A bacterial HTH cro/C1-type domain-containing protein poses a problem of mixed chemistry. The site considered here sets aromatic and aliphatic side chains among several arginines, so a binder must cover greasy surface while accommodating positive charge. All structures and binding outcomes described here come from computation, and none has been measured.

The target sequence is: MLHTEKKSEKVAVCFQVPADKLEDIKRIVACLGGQETDSSTEDWRDSFPERHPGIVLRGLRTRDNLTQSLLAKRTGMLQSHISEMEHGSRPIGKTIAKKFAQVFNTDYKIFL

The starting binder, a 65-residue miniprotein with three helices, is: MSIEDIKNEKDFKKYILSQIKRFKSLGLELTYKKHVIIFQPIVYALFPDEMEKYEKIIVEIWRQQ

The two are predicted to dock like this:
């Protein structure tokens, strides 16, 4: 029977596990003398963009594989204005939101 | 499925999975960055009071792919 511990030293390992088994796996590891580290070093929150209405525009444009230039042409806007809206430096008004809603086939309120 | 049909976690998961299937059928390879850019704004727009709950779903689905 092989021992899982080599010495008194501890090593850190990472596994992908079924989400519904996570608590059971934590209990088993604890029973074997393991400790859960607080080193979720990649906070998933750090991967999310800043929260402003322009991220909705960028997200839908990316979903539909449109360039800012093509979206500008379809909506009768300057490409620079779309870039500014996506960065949050130019507001998206109701009239413009309705134009985007027609392009993306969605409710204009998601842009407000 | 339209964005306005998304009412809860089950709907949001269904939407994400349907979009991933559509991207694959179109031959579009999705990076993690694009996955987040596409789906996180829906959480901001529809579930602003439950952001972490729904953002975790985005990450979980990516990890299962």
């Amino acid at each position: 029977m092989l021992h899982t511990e080599k010495k008194s030293e501890k090593v850190a390992v990472c596994f992908q596990v079924p989400a519904d088994k996570l608590e059971d796996i934590k209990r088993i590891v604890a029973c074997l003398g393991g400790q859960e580290t607080d080193s979720s070093t990649e906070d998933w929150r750090d991967s999310f963009p800043e929260r402003h209405p322009g991220i909705v525009l960028r997200g839908l444009r990316t979903r539909d594989n449109l360039t800012q230039s093509l979206l500008a042409k379809r909506t009768g806007m300057l490409q620079s204005h779309i870039s500014e809206m996506e960065h949050g430096s130019r507001p998206i008004g109701k009239t413009i939101a309705k134009k985007f809603a027609q392009v993306f086939n969605t409710d204009y309120k998601i842009f407000l | 499925m339209s964005i306005e049909d998304i009412k809860n976690e089950k709907d949001f998961k269904k939407y994400i999975l349907s979009q991933i299937k559509r991207f694959k059928s179109l031959g579009l390879e999705l990076t993690y960055k694009k996955h987040v850019i596409i789906f996180q704004p829906i959480v901001y727009a529809l579930f602003p009071d439950e952001m972490e709950k729904y953002e975790k779903i985005i990450v979980e689905i990516w990890r299962q792919q």

Each round makes one substitution in the working design, the best binder found up to that point.

## Round 1: Y44R

Binder Y44, in helix 2, lies against target R51, H52, P53 and I55. Replacing it with arginine is predicted to destabilize the complex severely, and tyrosine stays. The variant has no reliable binding pose, so its contacts cannot be read. Losing the ring while bringing positive charge near target R51 is a plausible cause.

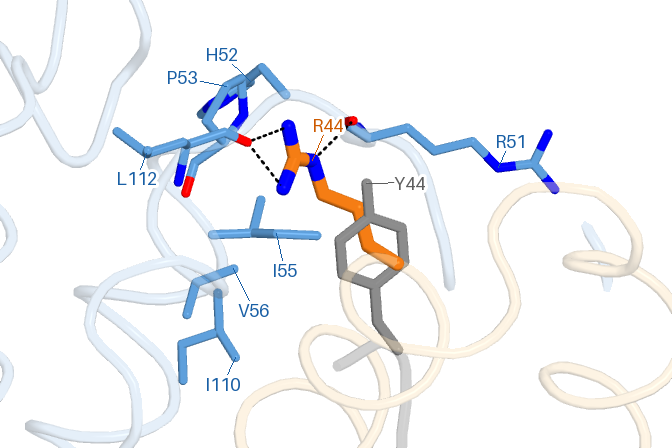
Y44R near target R51, H52, P53 and I55, with the old side chain gray, the new one orange and target residues blue. Each close-up shows one of several predicted models, with close polar atoms joined by dashes; some don't hold up in repeat predictions, and the text doesn't count them.

## Round 2: I38L

Leucine replaces I38, a helix 2 residue that rests on target T62 and R63. The predicted destabilization is large, and the substitution is dropped. No dependable pose emerges. Because the two side chains are isomers, the likely issue is shape: isoleucine branches at the β-carbon, leucine one carbon farther out.

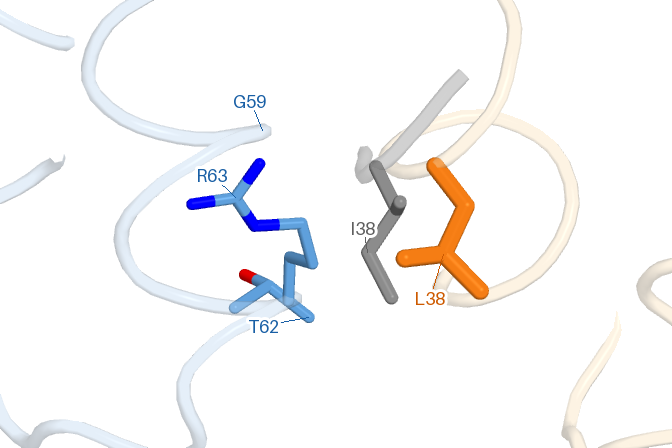
I38L beside target G59, T62 and R63.

## Round 3: Q40S

Binder Q40 reaches from helix 2 to F48 and P49 in a target loop. Shortening it to serine is predicted to destabilize the complex greatly, so glutamine is retained. The variant cannot be placed with confidence. Serine may simply be too short to reach the loop.

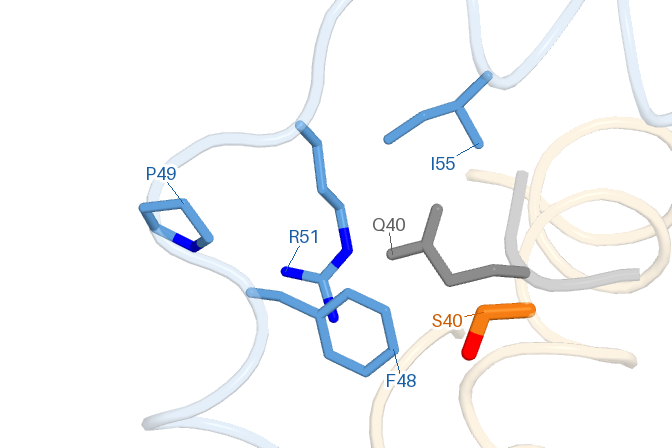
Q40S with target F48, P49, R51 and I55.

## Round 4: Y44D

Aspartate now replaces binder Y44 and its contacts with target R51, H52, P53 and I55. This too is predicted to be strongly destabilizing, and it is discarded. Again the pose is uncertain. With both charges faring badly, the better inference is that this patch needs a broad, uncharged surface such as the tyrosine ring.

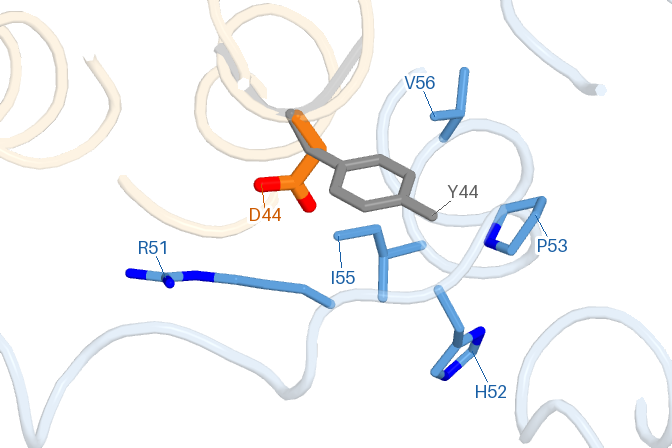
Y44D laid onto the earlier design's pose, with target R51, H52, P53, I55 and V56.

## Round 5: I37T

Binder I37, in helix 2, touches target R58 and T62. Threonine here is predicted to stabilize the complex, and I37T enters the working design. It keeps both partners. Elsewhere, binder Q19, L28 and V36 gain contacts with target R63, N65 and S47, respectively, while binder Q40 loses target P49. A smaller, more polar residue may suit these polar neighbors and let the binder settle differently.

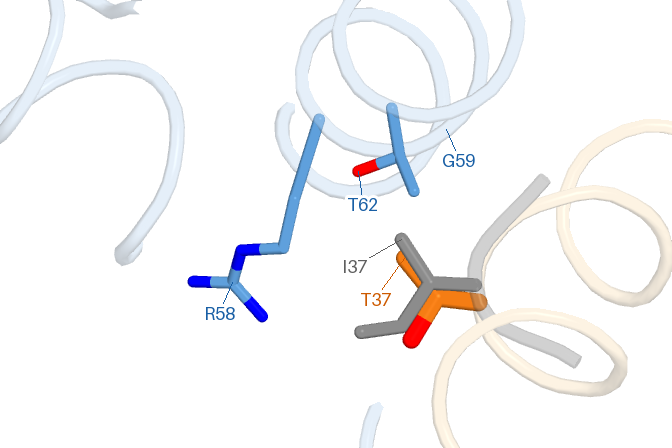
I37T next to target R58, G59 and T62.

## Round 6: A45G

The methyl group of binder A45, in helix 2, meets target I110. Removing it with glycine brings a large predicted destabilization, and alanine is kept. No trustworthy pose is found. Glycine both removes a nonpolar contact and makes a helix costlier to form, and either effect could contribute.

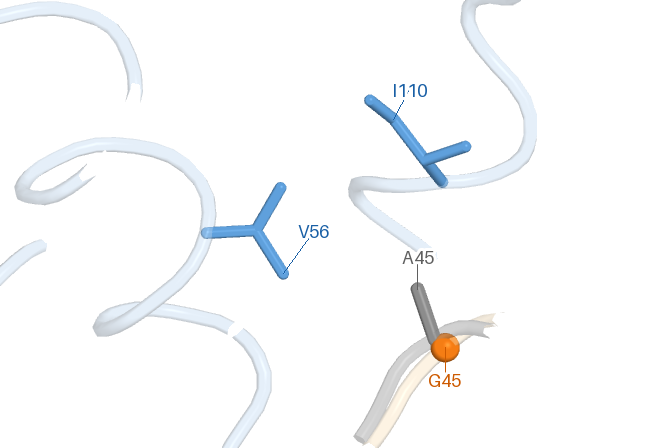
A45G laid onto the earlier design's pose, near target V56 and I110.

## Round 7: Q19E

Binder Q19, in helix 1, now lies against target R63 and is exchanged for glutamate. The exchange is predicted to stabilize the complex and is carried forward with I37T. E19 keeps the same contact. No salt bridge appears, but a negative charge near the arginine probably offers general electrostatic attraction with little change in shape.

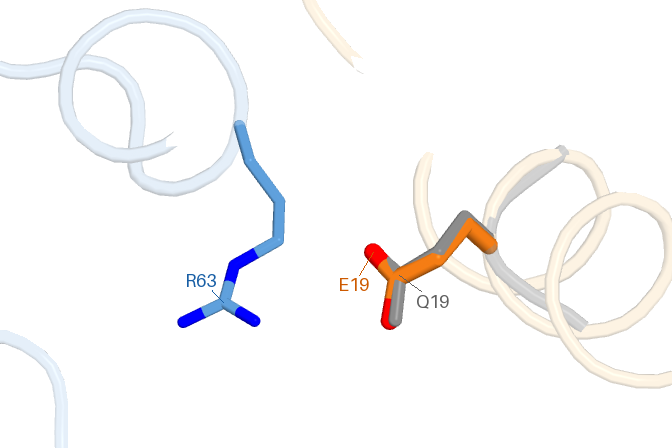
Q19E alongside target R63.

## Round 8: K56R

In helix 3, binder K56 leans on target W44. With arginine in its place, predicted stability is essentially unchanged, and the working design keeps lysine. The arginine still touches the tryptophan but brings its charge close to target R45. Either long cationic side chain seems able to cover the ring, and repulsion may cancel any gain.

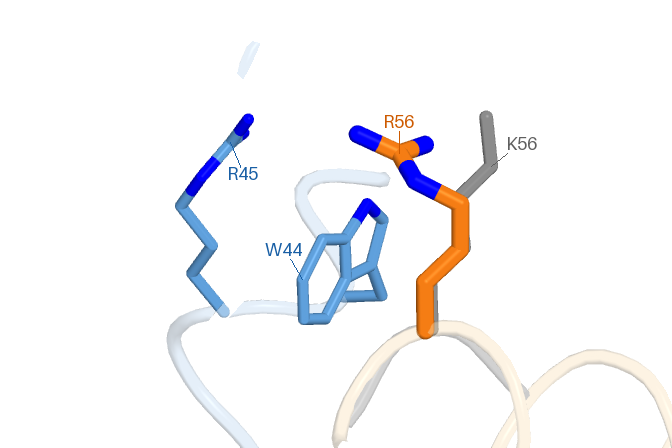
K56R with target W44 and R45.

## Round 9: A45G

Glycine is tried again at binder position 45, where alanine now only grazes target I110. Once more the complex is predicted to be greatly destabilized, and alanine remains. G45 makes no persistent target contact, and binder R22 no longer sits near the like charge of target R63. These small changes hardly explain the penalty, so alanine's support of the helix may matter.

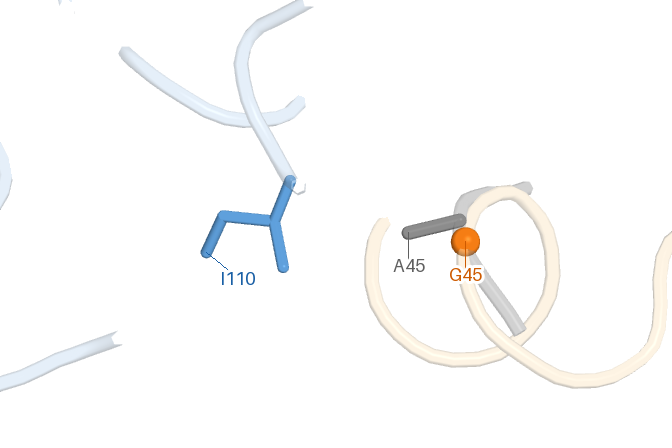
A45G near target I110.

## Round 10: P41G

Binder P41 sits within helix 2, against target I55 and V56. Glycine at this position is predicted to stabilize the complex, and it joins I37T and Q19E in the working design.

G41 makes only faint contact with those two residues, but binder A45 now reaches target V56. Binder R22 moves away from the charge of target R63, and the contacts of binder L28 with target N65 and binder V36 with target S47 lapse. Proline is rigid and lacks the amide hydrogen used in helical hydrogen bonding, so its removal may let the helix seat better.

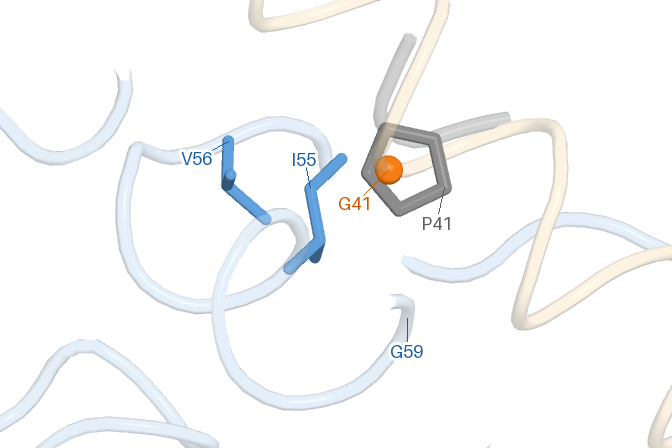
P41G facing target I55, V56 and G59.

## Round 11: V36L

Leucine replaces binder V36, a helix 2 residue touching target F48. The prediction shows no appreciable change in stability, so valine stays. L36 contacts both target F48 and S47, but binder Y32 loses its hydrogen bond and packing with S47. One interaction appears to be traded for another.

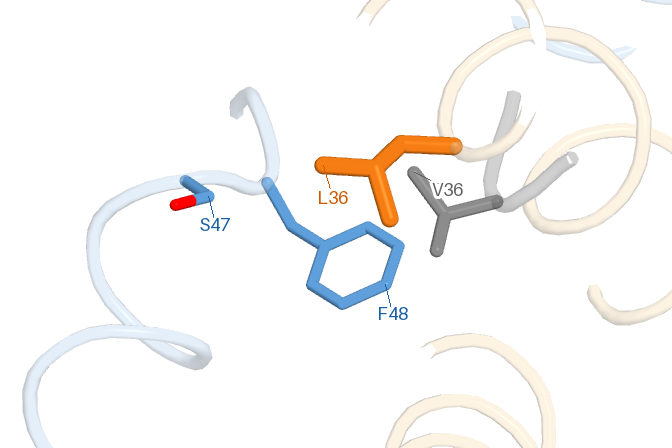
V36L beside target S47 and F48.

## Round 12: K56I

Binder K56, still resting on target W44, becomes isoleucine. A large destabilization is predicted, and the substitution is set aside. I56 touches the tryptophan, but the binder shifts. Its I3 and E4 engage target L60 and T106, while its Y32 and V36 lose target S47 and F48. Since arginine is tolerated, length, flexibility or positive charge may be needed to hold the original arrangement.

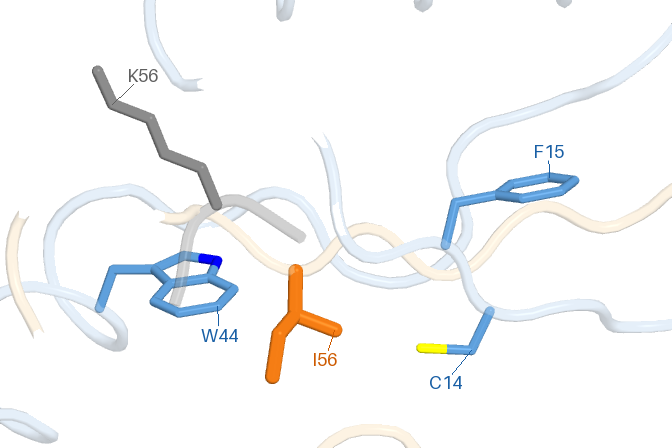
K56I with target C14, F15 and W44, the old binder laid onto the new pose.

## Round 13: T37D

Binder T37, which at this stage touches only target R58, is changed to aspartate. Predicted stability stays about level, and threonine is retained. D37 contacts R58 without forming a salt bridge, and binder L28 and V36 regain target N65 and S47. Together with round 5, this suggests that a small polar residue suits the position, with no clear reward for charge.

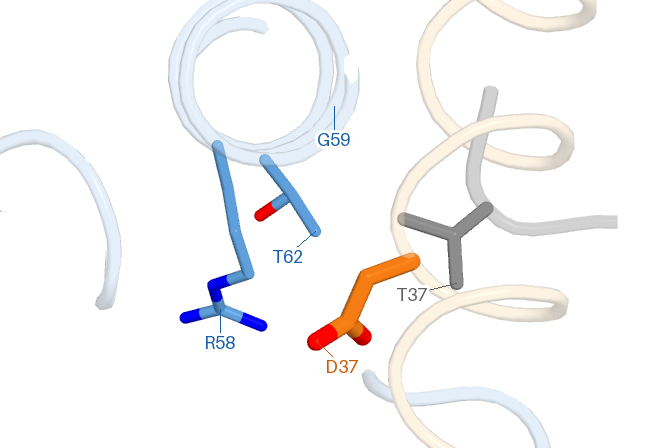
T37D near target R58, G59 and T62.

## Round 14: K34N

Asparagine takes the place of binder K34, which lies on target T62 from helix 2. The complex is predicted to be about as stable as before, and lysine stays. N34 preserves the contact, and binder V36 picks up target S47. Neither lysine's length nor its charge seems essential here.

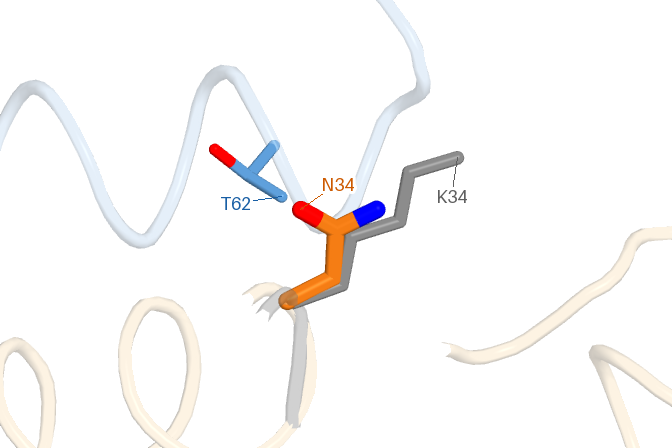
K34N by target T62, with the old binder laid onto the new pose.

## Round 15: I38N

Binder I38, against target T62 and R63, is now replaced by asparagine. This is predicted to destabilize the complex sharply, so isoleucine remains.

N38 hydrogen-bonds to target T62 and the backbone of R63, and still touches R63. Binder K34 loses target T62, binder R22 approaches the charge of target R63, and binder L28 and V36 gain target N65 and S47. The new hydrogen bonds may not repay the cost of stripping water from an amide. Given the leucine result, isoleucine's particular nonpolar shape probably matters.

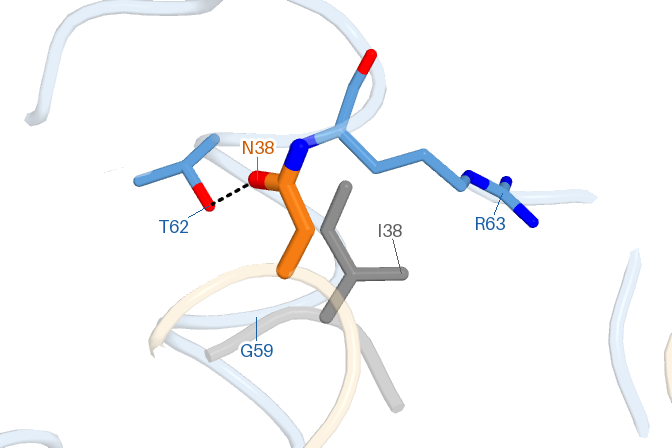
I38N with target G59, T62 and R63.

## Round 16: V59A

Binder V59, in helix 3, touches target W44 and F48. Trimming it to alanine is predicted to be roughly neutral, and valine is kept. A59 holds W44 but loses F48, while binder V36 gains target S47. The loss may be affordable because several other binder residues lie around the phenylalanine.

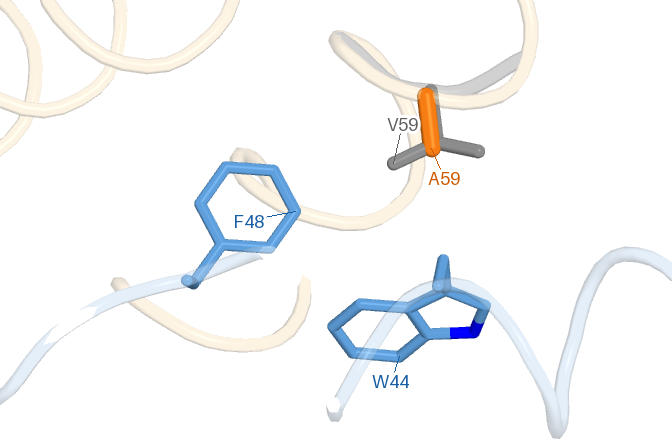
V59A next to target W44 and F48.

## The resulting design

The best design carries Q19E, I37T and P41G. It is predicted to form a far more stable complex than the starting binder, with a confidently modelled interface.

Its sequence is: MSIEDIKNEKDFKKYILSEIKRFKSLGLELTYKKHVTIFQGIVYALFPDEMEKYEKIIVEIWRQQ

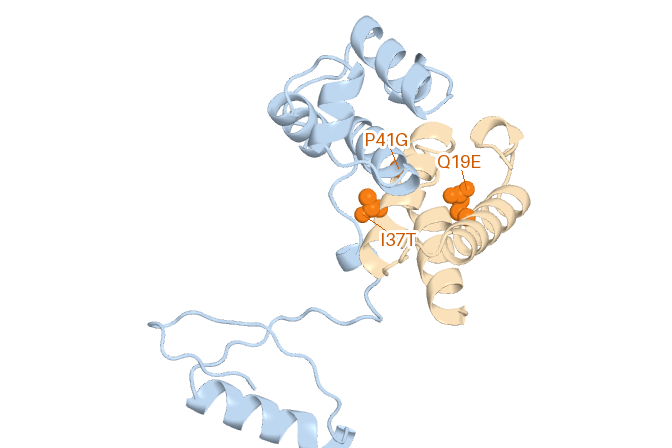
The whole final complex, with the target pale blue, the binder pale orange and side chains that differ from the start as orange spheres.

## What the target wants

The predictions favor an interface built around binder helix 2. It needs isoleucine at 38 against target T62 and R63, a long side chain such as glutamine at 40 along the F48–P49 loop, tyrosine at 44 across target R51, H52, P53, I55 and V56, and alanine at 45 by target V56 and I110. Small polar residues suit binder position 37, and glycine is preferred to proline at 41.

From binder helix 1, glutamate is favored at 19 near target R63, which also accepts hydrogen bonds from binder Y15 and R22 in the model. Helix 3 covers target W44 and F48, with lysine or arginine preferred at binder position 56. Binder E52 and E55 form modelled salt bridges with target R45 and R51, though neither is varied here. Binder positions 34, 36 and 59 tolerate the alternatives tried.

The predictions argue against giving the binder a charged residue at 44, leucine or asparagine at 38, serine at 40, glycine at 45 or isoleucine at 56. Overall, they favor keeping the close fit of the central side chains and placing polar or acidic groups at suitable spots beside the target's arginines.